# Mutating a nanobody against a bacterial cofactor biosynthesis protein

The target is a bacterial dinitrogenase iron-molybdenum cofactor biosynthesis domain-containing protein.

Target sequence: MKIAVPLFGDRVSPHFGASSRILVIEALEGRMIHRGILHTGRGDGWQLARHLAALEIDVLVCNGIQRKHKEWLRHRGIEVLDNRRGAAEDLVTAFIISGR

Starting nanobody, numbered sequentially along the chain: QVQLQESGGGLVQPGGSLRLSCAASGRISSDYAMSWFRQAPGKEREFVATAFAGGGLTFYADSVQGRFTVSRDNAKNTVYLQMNSLKPEDTAVYYCAIGPSPPSLSRPDYWGQGTQVTVSS

Computed backbone of the complex, before any changes:
Amino acid sequence: MKIAVPLFGDRVSPHFGASSRILVIEALEGRMIHRGILHTGRGDGWQLARHLAALEIDVLVCNGIQRKHKEWLRHRGIEVLDNRRGAAEDLVTAFIISGR
Amino acid sequence: QVQLQESGGGLVQPGGSLRLSCAASGRISSDYAMSWFRQAPGKEREFVATAFAGGGLTFYADSVQGRFTVSRDNAKNTVYLQMNSLKPEDTAVYYCAIGPSPPSLSRPDYWGQGTQVTVSS
Repeated sequence: MKIAVPLFGDRVSPHFGASSRILVIEALEGRMIHRGILHTGRGDGWQLARHLAALEIDVLVCNGIQRKHKEWLRHRGIEVLDNRRGAAEDLVTAFIISGR
Repeated sequence: QVQLQESGGGLVQPGGSLRLSCAASGRISSDYAMSWFRQAPGKEREFVATAFAGGGLTFYADSVQGRFTVSRDNAKNTVYLQMNSLKPEDTAVYYCAIGPSPPSLSRPDYWGQGTQVTVSS
């Protein structure tokens, strides 16, 4: 399972399409097995959405996201967990443990 | 048919820098990613960094984030890896690879032969 979190510093970005750095974590059976940072060139919500789909992201953990981007991602099988705040590492750890 | 030629490896002291290059000859798809992997003695090959097709999009393993920079020159079909603040743990054979796959699950279509990087005092 691949999880993406748009970053602002070490925290979840306030806005999905504005982030230039995305934390990407691969989890297997409740364990984090890979992690990396995706660097994007421009803050464009459509471009980021297309990158997430191309990278086969399963779950997006974010704060604010426009409805059009959220629905586009969901149509492509990406679960969107929006309205999340705080340290990105804490949110991913909580999701891996609880599925929420 | 694509061939990859790495260069720039060598011996360097901890804290030093190296710049790896990999030139691709032959025809490659304009939407292929160019990537670096490494394999230390006794370890599995691991992902290092990817430069995606098009400008600006790069991806790094967490262990090299902030120290390594991947870039590409599409006119020369060449990918570069600038390695700064090198540590003994970075000692490995570094491989260039190309293909369409996502970096962490990548099954690149073509691999280079590798170049040795040794970080030692």

All structures and binding effects here are computed, and none has been tested by experiment.

## Candidate 1

What does G54→D do in the binder's CDR2?

Computed binding stays about the same. The glycine has no steady contact, while aspartate hydrogen-bonds to H51 on a target helix. Stripping water from a carboxylate may cost as much as this bond returns. The starting design remains the parent.

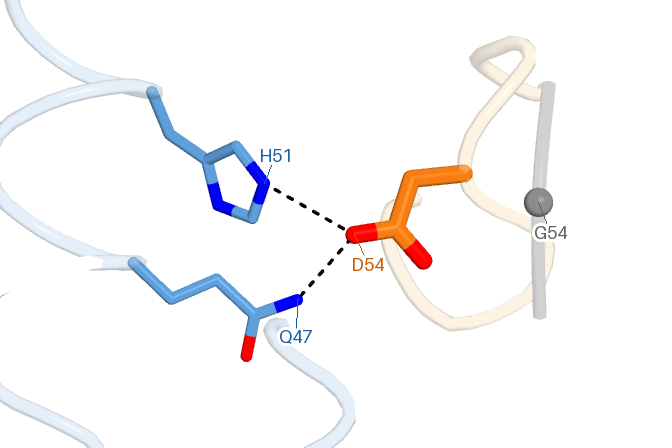
G54→D beside target Q47 and H51, with the old side chain in gray, the new one in orange and target residues in blue. Throughout, dashed lines are the polar contacts of just the one model drawn; the discussion ignores those that don't recur across predictions.

## Candidate 2

How does S101→N fare in the binder's CDR3?

The calculation disfavors it, and the parent stays. The serine makes no lasting contact, yet with asparagine the complex cannot be modeled confidently. Contacts do not explain this, though the larger side chain might disturb the loop.

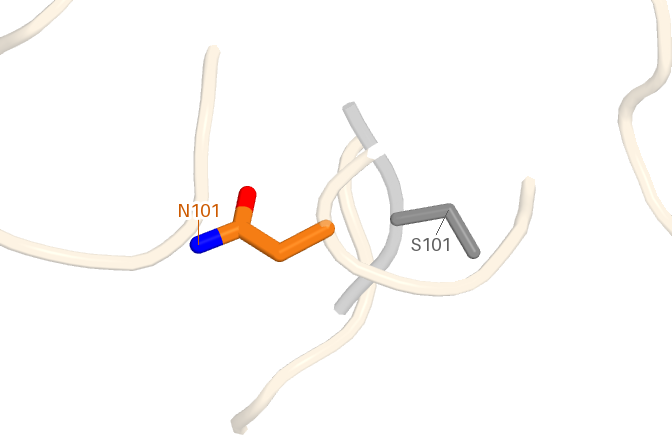
S101→N, with no target residue near enough to be drawn.

## Candidate 3

What happens when the binder's CDR2 takes both L57→N and F59→I?

Computed binding drops sharply, so neither is kept. L57 rests against target L38, T40 and H51, while F59 covers V24, G36, I37 and L38 on the target's strands. The candidate has no reliable binding arrangement. A polar amide and a smaller aliphatic group probably cover this largely hydrophobic patch poorly, but their effects cannot be separated.

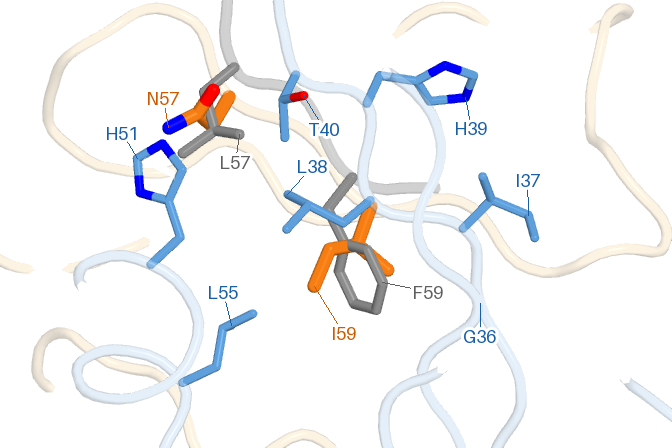
L57→N and F59→I near target G36, I37, L38, H39, T40, H51 and L55.

## Candidate 4

Does L105→I, in the binder's CDR3, make a difference?

The predicted effect is neutral. Leucine grazes target K2 and E26, and isoleucine sits more firmly against K2. The two are alike in size and hydrophobicity, which may be why the exchange matters so little. The parent is unchanged.

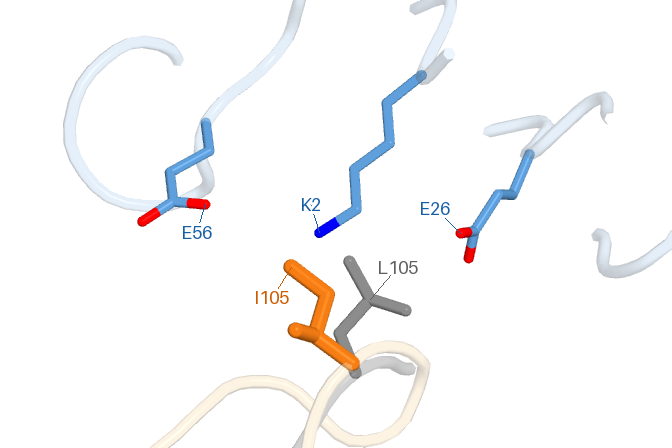
L105→I with target K2, E26 and E56.

## Candidate 5

What comes of pairing L57→G in CDR2 with S104→P in CDR3?

This candidate is expected to be a much weaker binder and is set aside. Glycine removes the side chain that meets target L38, T40 and H51, while proline constrains the backbone where serine only brushes K2. No dependable pose emerges. Losing the leucine is a plausible cause, though proline may contribute.

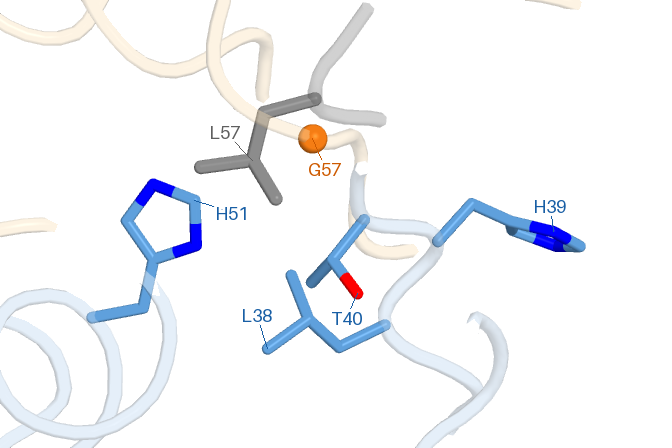
L57→G with target L38, H39, T40 and H51.

## Candidate 6

How do G56→D in CDR2 and P103→A in CDR3 perform together?

Computed binding goes up, and this becomes the parent. Like the glycine, D56 lightly touches target H39, T40 and G41, and it also reaches Q47. A103 gives up the proline's faint contact with target L55. Such small differences hardly explain the gain. Both mutations alter backbone flexibility, and neither can be credited alone.

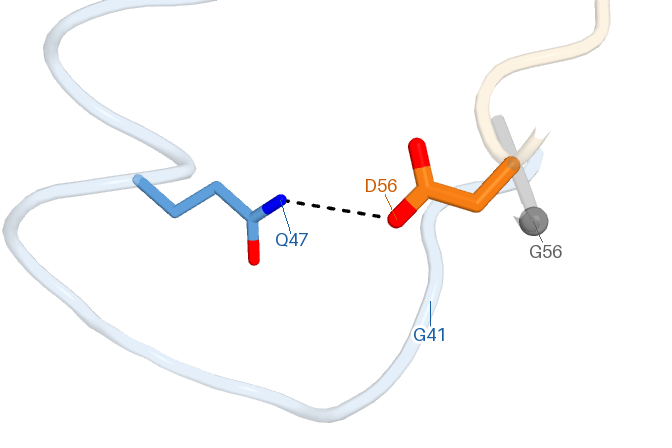
G56→D beside target G41 and Q47.

## Candidate 7

What is the effect of F59→W in the binder's CDR2?

It is strongly disfavored by the calculation, so F59 stays. Phenylalanine lies across target V24, G36, I37 and L38, whereas tryptophan leaves the binder without a convincing placement. Both are aromatic, so the site appears selective for size and shape.

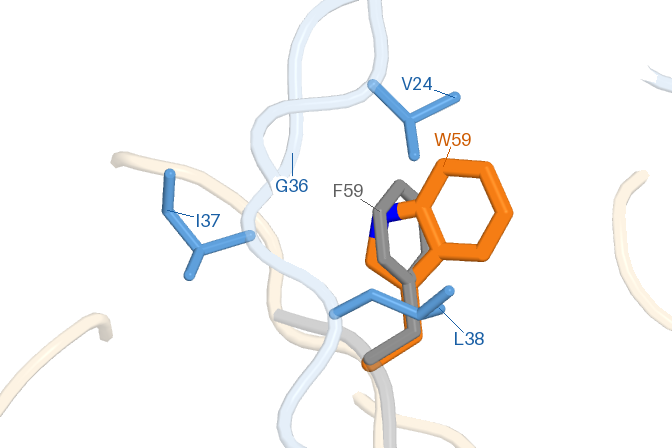
F59→W with target V24, G36, I37 and L38.

## Candidate 8

Where do F52→Y and L57→R, both in CDR2, take the design?

The predicted effect is large and negative, and the parent stands. F52 leans on target L55, and L57 on L38, T40 and H51. With the replacements, the pose becomes uncertain. Putting a hydroxyl and a charge against nonpolar surface could be costly, although either mutation might be responsible.

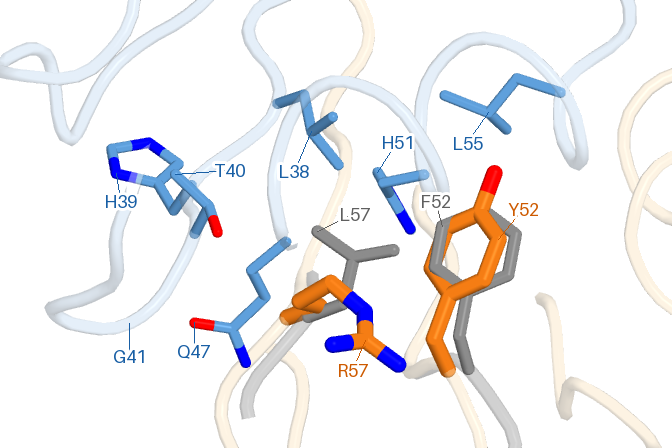
F52→Y and L57→R near target L38, T40, H51 and L55.

## Candidate 9

What does L57→T do on its own?

Computed binding falls steeply, and the mutation is dropped. The leucine's fit against target L38, T40 and H51 gives way to an unresolved interface. Threonine is shorter and more polar, so this single mutation suggests that the site needs leucine's hydrophobic reach. That also fits the candidates carrying asparagine, glycine and arginine here.

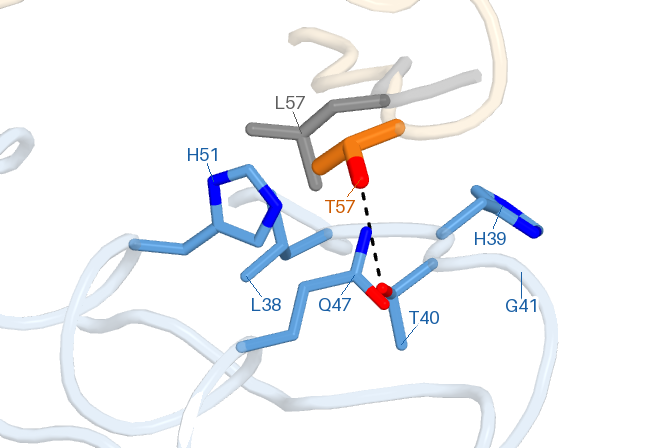
L57→T near target L38, T40, Q47 and H51.

## Candidate 10

How does G54→D fare in a parent that now carries D56 and A103?

This time the calculation favors it, making it the new parent. Aspartate again adds a hydrogen bond to target H51 where glycine has no steady partner. The same bond brings no gain in candidate 1, so the benefit seems to depend on the surrounding loops. In the new parent, D56 also lies against target G41 and shares a backbone hydrogen bond with it.

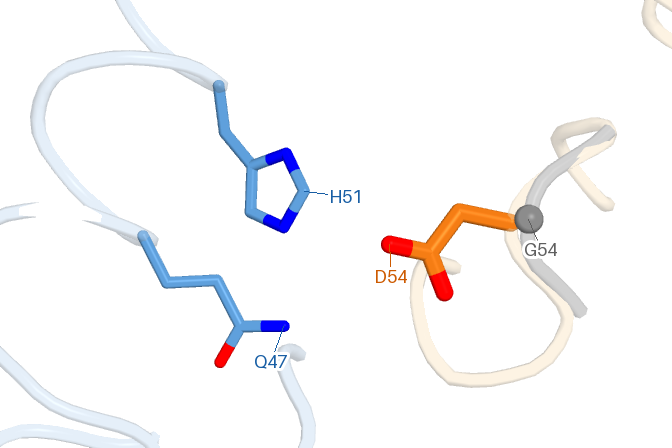
G54→D beside target Q47 and H51.

## Candidate 11

What follows from F52→V and D56→L in the binder's CDR2?

A far weaker binder is expected, and both are discarded. Valine may be too short to replace the ring of F52 against target L55. Leucine could in principle keep the backbone bond from D56 to target G41, but might reshape the turn. With no trustworthy model of the complex, both explanations remain tentative.

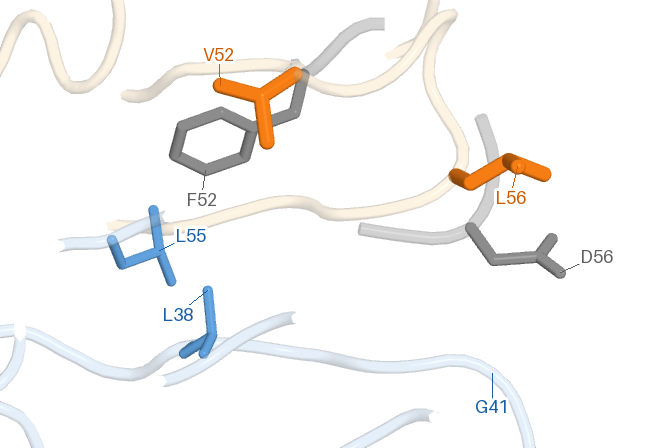
F52→V and D56→L laid onto the parent's pose, with target L38, G41 and L55.

## Candidate 12

What do D54→S and T58→M do in CDR2?

Computed binding is essentially unchanged, and the parent is retained. Serine only skims target H51, losing the aspartate's hydrogen bond, but binder D56 gains one to target Q47, perhaps in compensation. M58 keeps the threonine's hydrogen bond with target H39. That bond joins the two backbones, which may explain the tolerance for a different side chain.

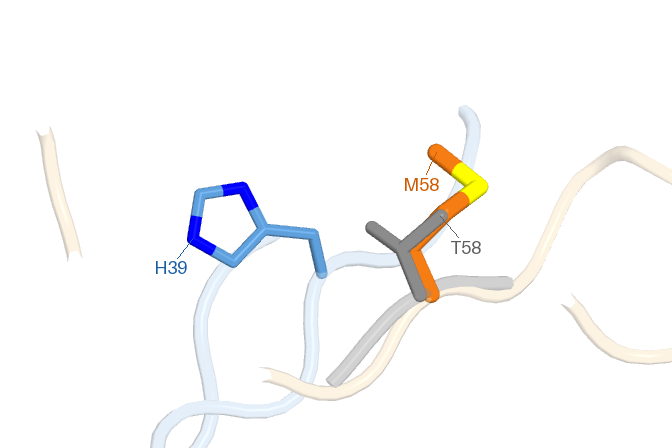
T58→M beside target H39.

## Candidate 13

How does the design respond to S104→N in CDR3?

The predicted effect is negative, so S104 stays. Neither residue holds a steady contact with the target, which leaves the decline unexplained by the interface. A small side chain may simply suit this loop better.

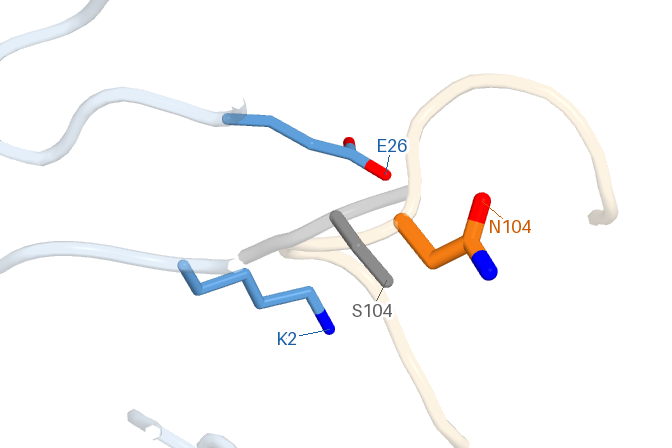
S104→N near target K2 and E26.

## Candidate 14

What results from F52→Q in CDR2 together with S104→L in CDR3?

The calculation heavily disfavors the pair, and it is not carried forward. F52's contact with target L55 shrinks to a glancing one between Q52 and target A54. L104 meets target V24 and H34, where serine has no stable partner.

The binder also shifts, moving its F59 off target V24 and onto L55. The hydrogen bonds from binder D54 to target H51 and from binder D56 to target G41 disappear. The new hydrophobic contacts apparently cannot make up for the displaced CDR2.

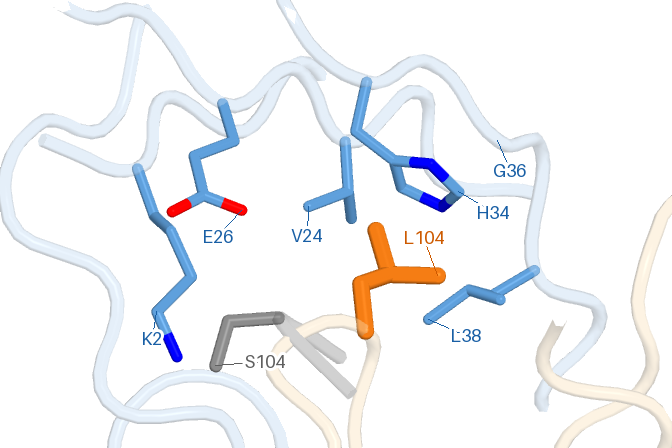
S104→L with target K2, V24, E26, H34, G36 and L38.

## Candidate 15

What about D56→I in CDR2 combined with S104→R in CDR3?

Computed binding goes down, leaving the parent in place. I56 lacks the backbone bond to target G41 and makes only fleeting contact with H39, T40 and G41. Binder D54 also loses its bond to target H51. R104 comes near target K2 and E26, unlike the serine, but forms no salt bridge. A loosened CDR2 turn may account for the decline, although neither mutation is isolated.

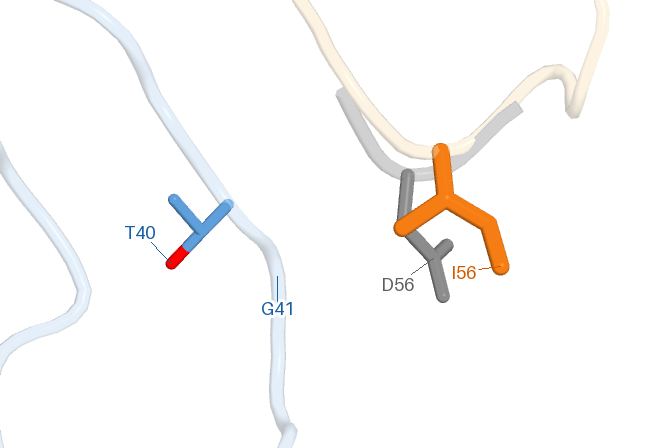
D56→I beside target T40 and G41.

## Candidate 16

What is the outcome of G99→S and S106→T, both in CDR3?

The candidate is expected to be a stronger binder and takes over as parent. Position 99 has no steady target contact before or after. T106, a methyl group larger than serine, gains a contact with target H34.

Nearby, binder A103 forms a backbone hydrogen bond to target K2 and nestles against E56, while binder L105 settles onto K2. The whole loop seems better seated, though the credit cannot be divided between the mutations.

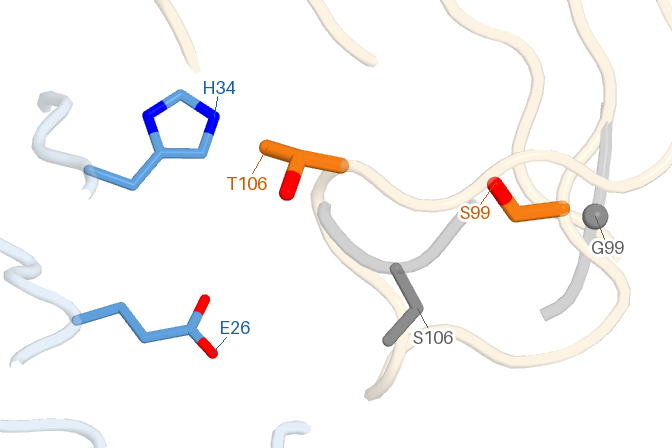
G99→S and S106→T near target E26 and H34, with the old binder laid onto the new pose.

## Candidate 17

What does L105→F do in the binder's CDR3?

The predicted effect is positive, and the mutation is kept. Leucine lies against target K2, whereas phenylalanine contacts L55, the helix residue that binder F52 also touches. The ring probably reaches hydrophobic surface that leucine, and isoleucine in the earlier background, do not. Binder D54 now hydrogen-bonds to target Q47 and rests against H51.

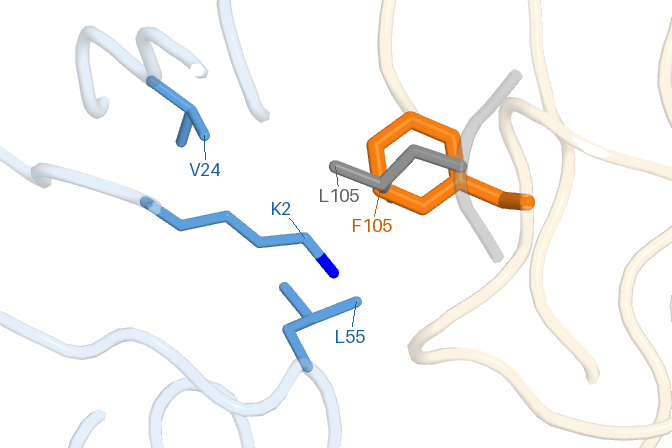
L105→F with target K2, V24 and L55.

## What the target wants from a binder

Candidate 17 is the best design overall, with a confidently modeled interface and far better predicted binding than the start. It carries G54→D, G56→D, G99→S, P103→A, L105→F and S106→T.

Final sequence: QVQLQESGGGLVQPGGSLRLSCAASGRISSDYAMSWFRQAPGKEREFVATAFADGDLTFYADSVQGRFTVSRDNAKNTVYLQMNSLKPEDTAVYYCAISPSPASFTRPDYWGQGTQVTVSS

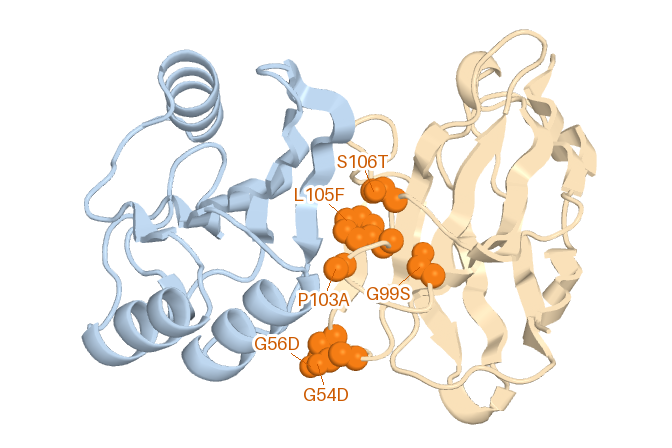
The final complex, with the target in pale blue, the binder in pale orange and side chains that differ from the start as orange spheres.

The predictions favor a closely fitted hydrophobic center: binder L57 against target L38, T40 and H51, and binder F59 over target V24 and G36 through L38. They also favor phenylalanine against target L55 at binder positions 105 and 52, though F52 is never mutated alone.

Polar contacts border this center. Binder T58 and Y60 pair their backbones with target H39 and I37, and position 58 appears to tolerate methionine. In the framework, D62 forms a salt bridge with target R35, and Q65 hydrogen-bonds to target H39. Aspartate at binder position 54 suits target Q47 and H51, though its benefit depends on context. In CDR3, the favored design has a small A103 with its backbone bonded to target K2, T106 against target H34, and R107 in a salt bridge with target E26.

The calculations argue against shortening L57 or making it polar, enlarging F59 to tryptophan, and placing asparagine at 101 or 104. On evidence from paired mutations only, they also discourage replacing F52 or putting a branched hydrophobic side chain at 56.